# Minibinder variants against a sulfurtransferase TusA family protein

Target sequence: MTSNDDGSLLVDGGDLGCARLLVLLRNVARGLHDGAVVHLLTTDPVAPIDLPAWCRMTGHSYLGPVARHDRPCYGIAVSARATPTRSDSVWRVASTSPADEEGVAS

Starting binder: SKSLLEITKEVLSGISKLAKKKRLSKDKIEDLIFFGQHEILEKYSLSKKEIRIVKKEFSKVYEKLIKEINN

Computed backbone of the complex, before any changes:
């Protein structure tokens, strides 16, 4: 992984698409502090639809396209309060109940 | 018995009708396209070609709906 001049993290999504791209993004985000900015490189043509929707679902912030000369790039601000996605489905959040971690649903 | 294309078009028809009836925002249309697309991709074991077809259909309807919002 590579840091940009402004302190953001450059992540190369390559030719990954769909759920695989989101898995990469999720894994990177777990290692970052609240407010960290990721610049995600991807050639997936549906990324401009998938990324804002995924950020709304999880609670991360979609920052929109990032100007680059070489490849499509998109900005995401990581939220420490983001809801984890399911281990078997990166496009769904892990819990259907906000209290699942405390076990208060009885 | 339903083909992949029929399933895809049924989902997209529902999204289009809901978006127009409720005058949904761009964000809500993005969410519907995102969830509807991934629901199909996860539910069926699709080839790379089939995945490309589904993505193309969803992108086409998304752009049509976004164009209609801006007009």
């Amino acid at each position: 992984m590579t840091s940009n001049d402004d302190g953001s993290l450059l992540v190369d999504g390559g030719d990954l698409g769909c759920a695989r791209l989101l898995v990469l993004l999720r894994n990177v985000a777990r290692g970052l502090h609240d407010g960290a900015v990721v610049h995600l490189l991807t050639t997936d043509p549906v990324a401009p639809i998938d990324l804002p929707a995924w950020c709304r679902m999880t609670g991360h912030s979609y920052l929109g396209p990032v100007a680059r000369h070489d490849r499509p790039c998109y900005g995401i601000a990581v939220s420490a309060r983001a809801t984890p996605t399911r281990s078997d489905s990166v496009w769904r959040v892990a819990s259907t109940s906000p209290a699942d971690e405390e076990g208060v649903a009885s | 018995s339903k083909s992949l294309l029929e399933i895809t078009k049924e989902v997209l028809s529902g999204i289009s009708k809901l978006a127009k009836k409720k005058r949904l925002s761009k964000d809500k249309i993005e969410d519907l396209i995102f969830f509807g697309q991934h629901e199909i991709l996860e539910k069926y074991s699709l080839s790379k070609k089939e995945i490309r077809i589904v993505k193309k259909e969803f992108s086409k309807v998304y752009e049509k709906l976004i164009k209609e919002i801006n007009n």

Every structure and binding outcome here is computed, and none is measured.

## Design 1: Y62V

Valine replaces binder Tyr62, which rests against target Ile49 from helix 3. Once Y62V is introduced, the design becomes a weaker predicted binder. The complex cannot be modelled reliably, but valine is probably too short to reach Ile49.

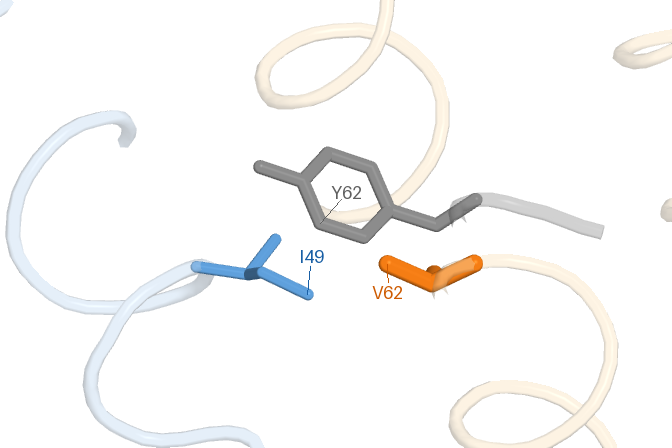
Y62V beside target Ile49, with the old side chain gray, the new one orange and the target's residues blue. These views use one predicted model apiece and draw its polar contacts as dashes; the discussion ignores those that don't recur across predictions.

## Design 2: F34N/H38L

On binder helix 2, Phe34 lies among target Leu22, Asp50, Ala53, Trp54 and Trp91, while His38 touches target Cys18 and Trp91 and hydrogen-bonds to Asp50. As a result of F34N/H38L, predicted affinity decreases sharply. No dependable binding mode emerges. Losing the phenyl ring, the hydrogen bond or both could be responsible.

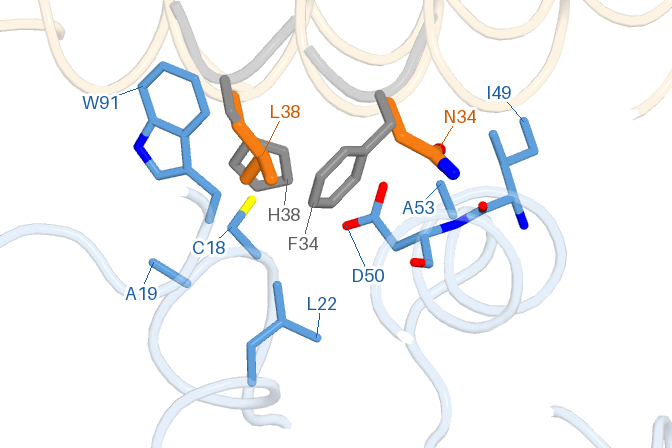
F34N/H38L laid onto the earlier design's pose, near target Cys18, Leu22, Asp50 and Trp91.

## Design 3: S59M

Methionine replaces binder Ser59, a helix 3 residue that only grazes target Val46 and Ile49. Modelled binding strength for the S59M variant seems far higher than for the running best. Met59 settles against both residues, its long nonpolar side chain probably filling space that serine leaves empty. Binder Glu30 also gains packing with target Ile49, and binder His38 with target Asp50. S59M is carried forward.

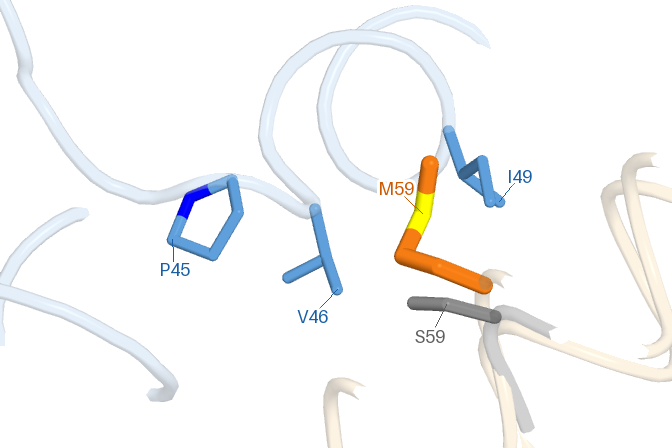
S59M beside target Pro45, Val46 and Ile49.

## Design 4: D27Y/D31W

Binder Asp27 and Asp31, on helix 2, both form salt bridges with target Arg56, and Asp27 adds packing and a backbone hydrogen bond. Once D27Y/D31W is introduced, predicted binding becomes much weaker. The binder's placement is uncertain. Two bulky neutral rings presumably suit the arginine less than two carboxylates do.

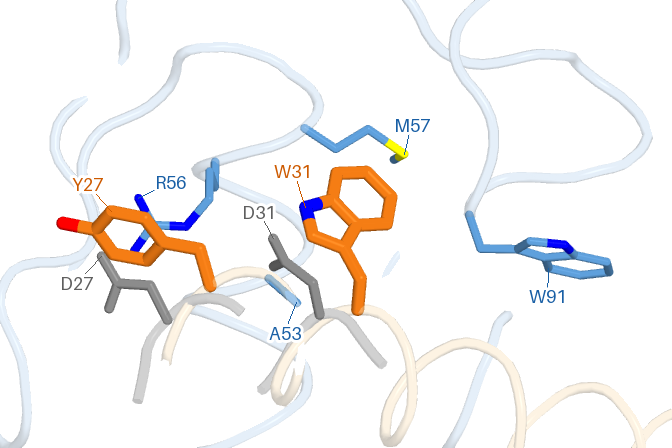
D27Y/D31W with target Ala53, Arg56, Met57 and Trp91.

## Design 5: Q37E/K55L

Binder Gln37, on helix 2, hydrogen-bonds to target Asp50. Binder Lys55, on helix 3, forms a salt bridge with target Asp44 and touches Val46. As a result of Q37E/K55L, computed affinity increases.

Leu55 lies against target Cys18 and Val46, binder His38 gains contact with target Ala19, and Glu37 puts a negative charge near target Asp50. Better nonpolar packing may outweigh that repulsion, though neither replacement is tested alone. Both join the running best.

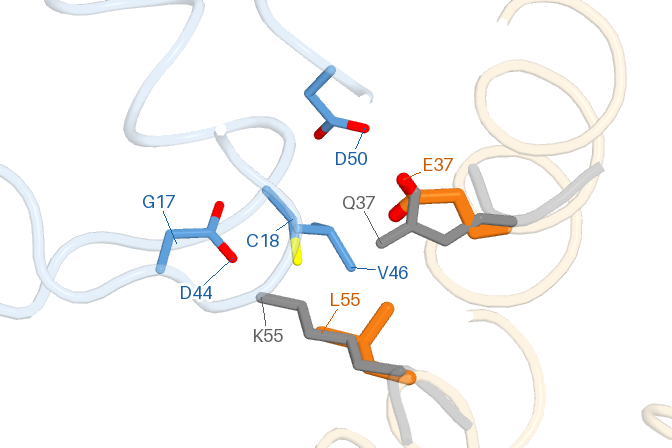
Q37E/K55L near target Cys18, Asp44, Val46 and Asp50.

## Design 6: D31W/F35Y

Binder Asp31 pairs with target Arg56, and binder Phe35, a turn further along helix 2, touches target Met57 and Trp91. Predicted binding strength for D31W/F35Y seems far lower than for the running best.

Trp31 trades the salt bridge for contact with Met57, Tyr35 keeps only Trp91, and binder His38 loses its hydrogen bond to target Asp50. New polar links, from binder Lys48 to target Asp15 and from binder Arg52 to target Thr43, apparently fail to compensate.

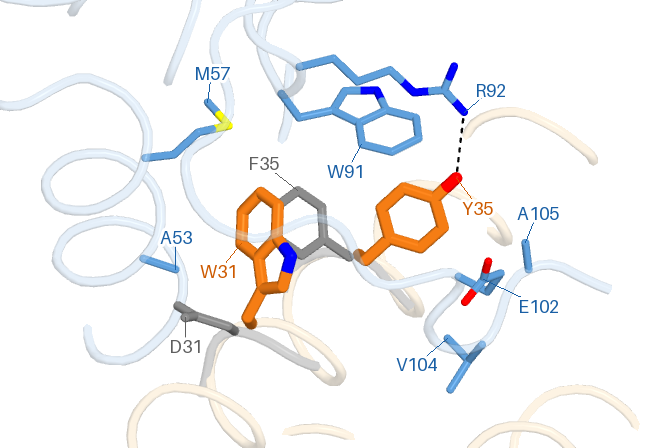
D31W/F35Y with target Ala53, Met57, Trp91 and Arg92.

## Design 7: E30D

Aspartate replaces binder Glu30 on helix 2, which touches target Ile49 and Pro52 and forms a salt bridge with Arg56. With E30D, the design becomes a much weaker predicted binder. Asp30 merely brushes target Ile49, Ala53 and Arg56. The charge is unchanged, so the reach of one extra methylene probably matters.

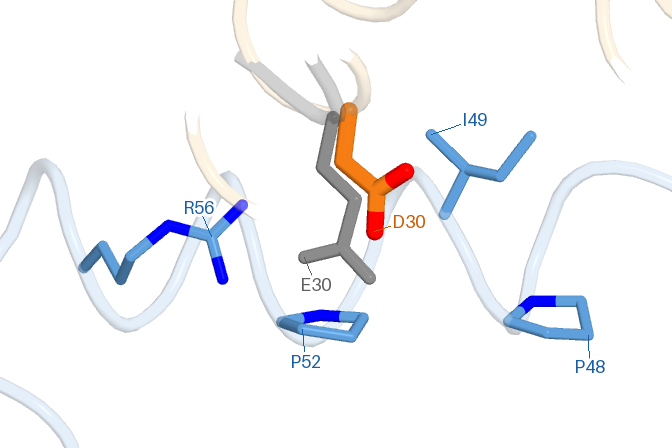
E30D near target Pro48, Ile49, Pro52 and Arg56.

## Design 8: F34N/I66L

Binder Phe34 occupies the pocket around target Leu22, Trp54 and Trp91, whereas binder Ile66, on helix 3, has no persistent target contact. As a result of F34N/I66L, expected affinity drops steeply. No trustworthy complex is obtained. The lost ring is the likelier cause, although an effect of Leu66 cannot be excluded.

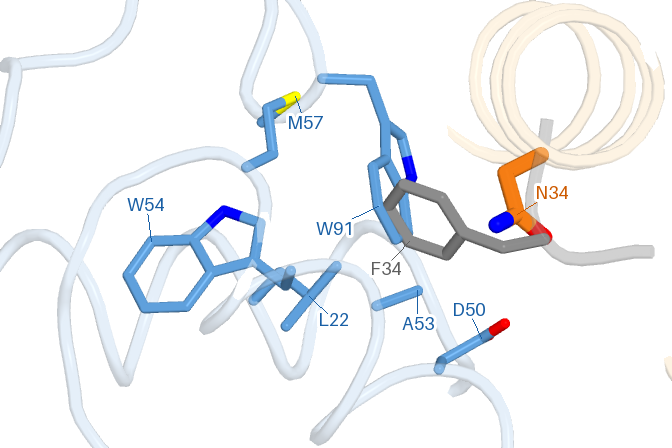
F34N among target Leu22, Asp50, Trp54 and Trp91.

## Design 9: D27Y

Tyrosine replaces binder Asp27, one of the acidic partners of target Arg56. Computed binding strength for this variant seems lower than for the running best. Tyr27 keeps the packing and backbone hydrogen bond, but the salt bridge disappears with no polar side-chain contact in its place, which may explain the decline.

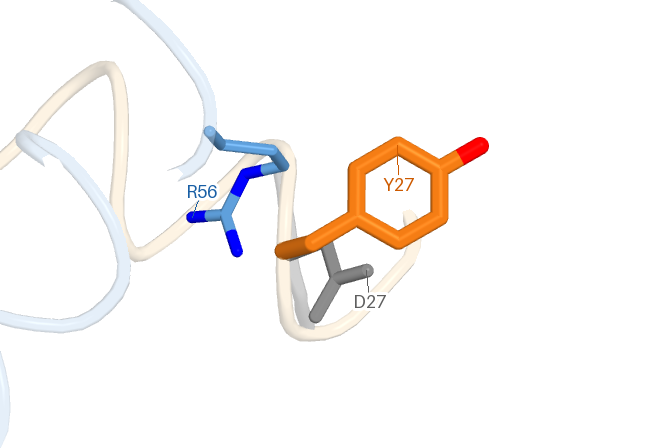
D27Y beside target Arg56.

## Design 10: D31Q/E39V

On binder helix 2, Asp31 pairs with target Arg56 and Glu39 leans on target Trp91. Once D31Q/E39V is introduced, modelled binding becomes far weaker. The new contacts cannot be assigned. Glutamine lacks the charge for a salt bridge, and valine is short and less comfortable in helices, so either could contribute.

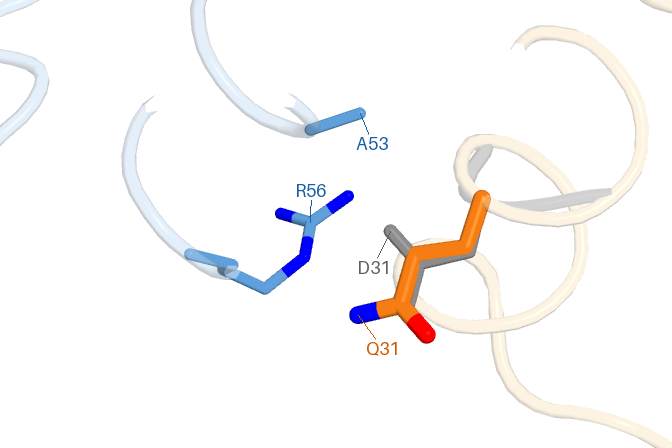
D31Q laid onto the earlier design's pose, near target Ala53 and Arg56.

## Design 11: F34Q

Glutamine replaces binder Phe34, whose neighbors include target Leu22, Ala53 and Trp54. As a result of F34Q, predicted affinity decreases greatly. The binder finds no well-defined position. Changing this residue is enough by itself, probably because a polar amide suits the largely nonpolar pocket poorly.

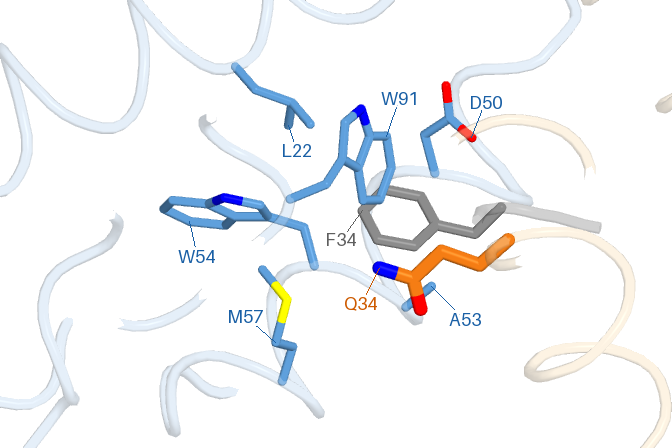
F34Q among target Leu22, Ala53, Trp54 and Trp91.

## Design 12: F34R

Arginine replaces binder Phe34, next to target Asp50, Trp54 and Trp91. Expected binding strength for F34R seems far below that of the running best. The geometry of the complex is unresolved. Arginine can pair with carboxylates and stack on tryptophans, but burying its charge here likely costs more than it returns.

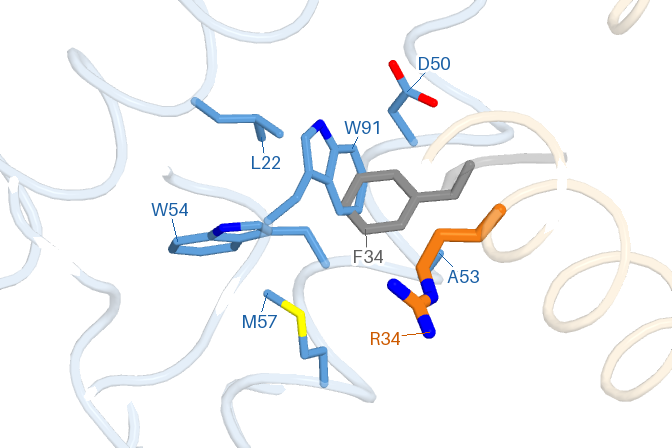
F34R among target Leu22, Asp50, Trp54 and Trp91.

## Design 13: D27N

Asparagine, similar in size but neutral, replaces binder Asp27 at its salt bridge with target Arg56. Once D27N is introduced, predicted binding is neither appreciably tighter nor weaker. Asn27 keeps the packing and backbone hydrogen bond, and another hydrogen bond takes the place of the salt bridge. A compact polar partner apparently suffices here. The running best retains Asp27.

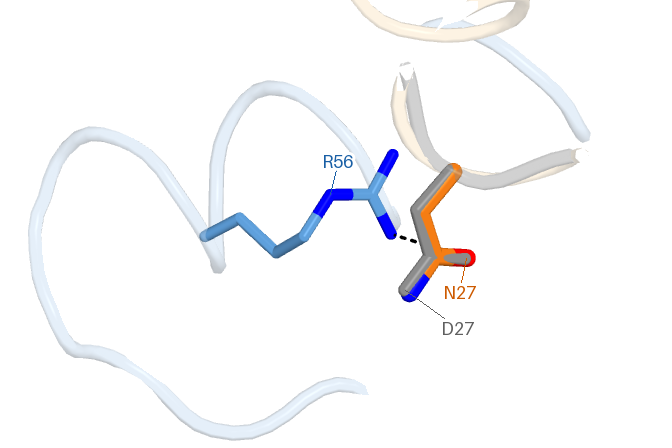
D27N beside target Arg56.

## Design 14: D31F/M59Y

Binder Asp31 pairs with target Arg56, and binder Met59 covers target Val46 and Ile49. As a result of D31F/M59Y, computed affinity falls heavily. No credible arrangement is found. Phenylalanine cannot form the salt bridge, and a rigid tyrosine may fit less well than methionine, but the effects cannot be separated.

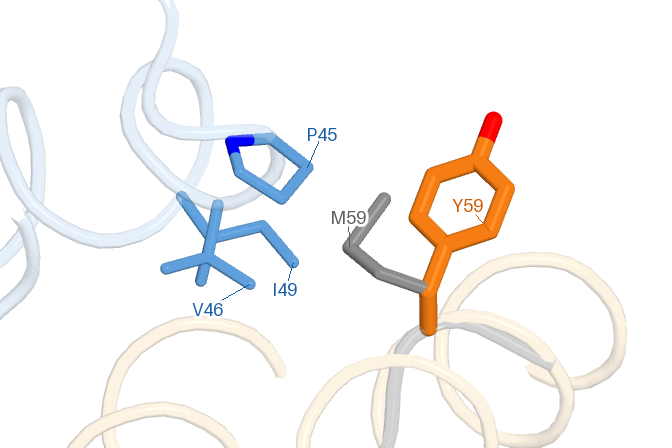
M59Y laid onto the earlier design's pose, beside target Pro45, Val46 and Ile49.

## Design 15: I33L/E37L

On binder helix 2, Ile33 touches target Ile49, and Glu37 sits near the like charge of target Asp50. Predicted binding strength for I33L/E37L seems higher than for the running best.

Leu33 keeps the Ile49 contact and Leu37 meets target Val46. Binder Leu55 and Met59 now reach target Pro45, and binder Tyr62 reaches target Pro48. Binder Glu30 and His38 lose contact with target Ile49 and Ala19, respectively. Exchanging repulsion for nonpolar packing plausibly helps, though Leu33 may also contribute. Both replacements are carried forward.

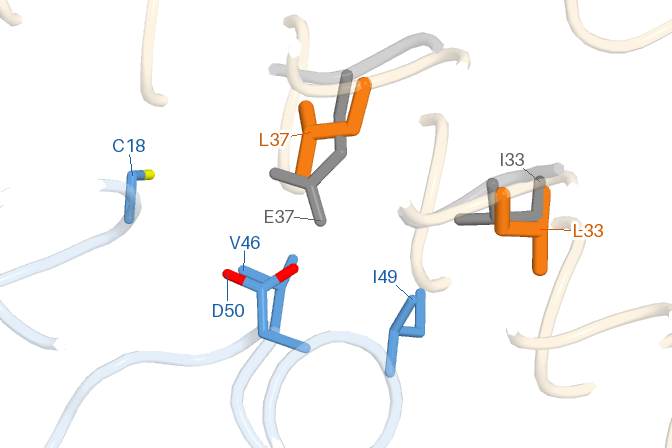
I33L/E37L near target Cys18, Val46, Ile49 and Asp50.

## Design 16: D31W/F34M

Binder Asp31 engages target Arg56, and binder Phe34 fills the pocket beside target Trp54. With D31W/F34M, the design becomes a far weaker predicted binder. Its placement is unreliable. Tryptophan removes a charge, and methionine, though nonpolar, lacks a flat aromatic face; either change could matter.

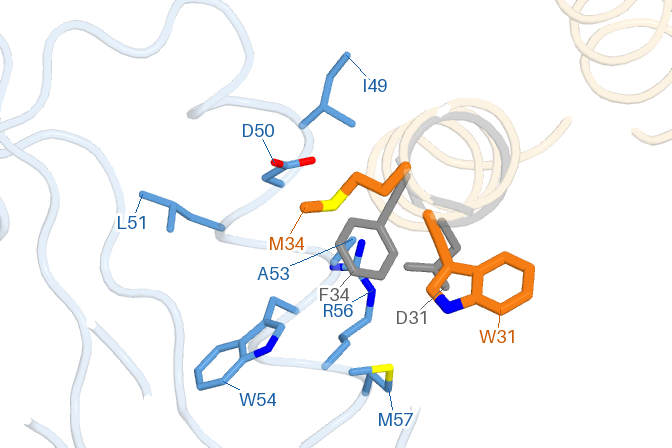
D31W/F34M laid onto the earlier design's pose, near target Asp50, Ala53, Trp54 and Arg56.

## Design 17: D27G/F34L

Binder Asp27 holds target Arg56, while binder Phe34 contacts target Trp54, Trp91 and their neighbors. As a result of D27G/F34L, modelled affinity decreases sharply. No convincing complex emerges. Glycine may loosen helix 2 as well as lose a polar contact, and leucine may underfill the pocket.

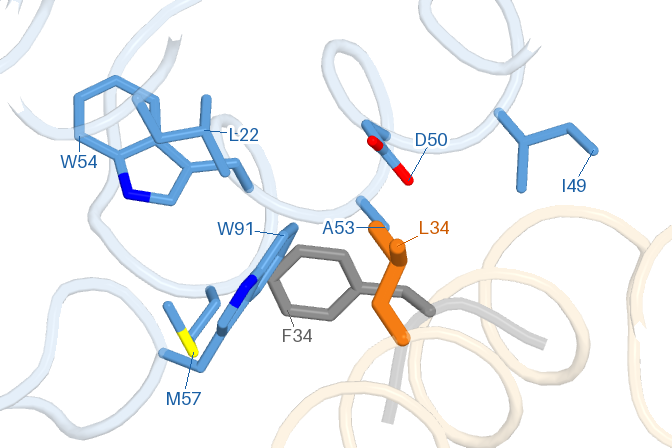
F34L among target Leu22, Asp50, Trp54 and Trp91.

## The best design: I33L/Q37L/K55L/S59M

Design 15 is the best of the series. Its interface is modelled with confidence, and its predicted binding is far stronger than that of the starting binder.

Final sequence: SKSLLEITKEVLSGISKLAKKKRLSKDKIEDLLFFGLHEILEKYSLSKKEIRIVLKEFMKVYEKLIKEINN

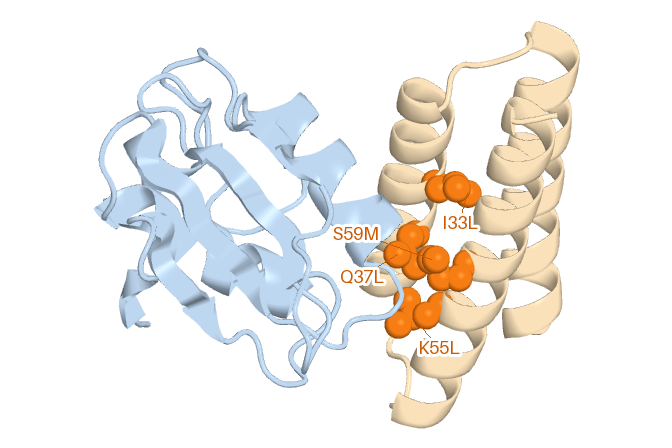
The whole final complex, with the target pale blue, the binder pale orange and the side chains that differ from the start as orange spheres.

## What this target wants from a binder

The predictions favor phenylalanine at binder position 34, in the pocket formed by target Leu22, Asp50, Ala53, Trp54 and Trp91. Every design that replaces it fares far worse, although only glutamine and arginine are tested alone. Nearby, binder Phe35, His38, Glu39 and Glu42 surround target Trp91, and His38 hydrogen-bonds to target Asp50. Their individual contributions are not isolated.

Around target Arg56, the predictions favor acidic or compact polar binder residues: glutamate at 30 for its reach, aspartate or asparagine at 27, and probably aspartate at 31, which is only replaced alongside other positions.

Over target Cys18, Pro45, Val46, Pro48 and Ile49, they favor nonpolar cover. Binder Met59 and Tyr62 have direct support, while the leucines at 33, 37 and 55 are supported by paired replacements.

The changes to avoid, by these predictions, are polar or charged residues at binder position 34, shorter side chains at 30, 59 or 62, and bulky rings in place of the aspartates facing target Arg56.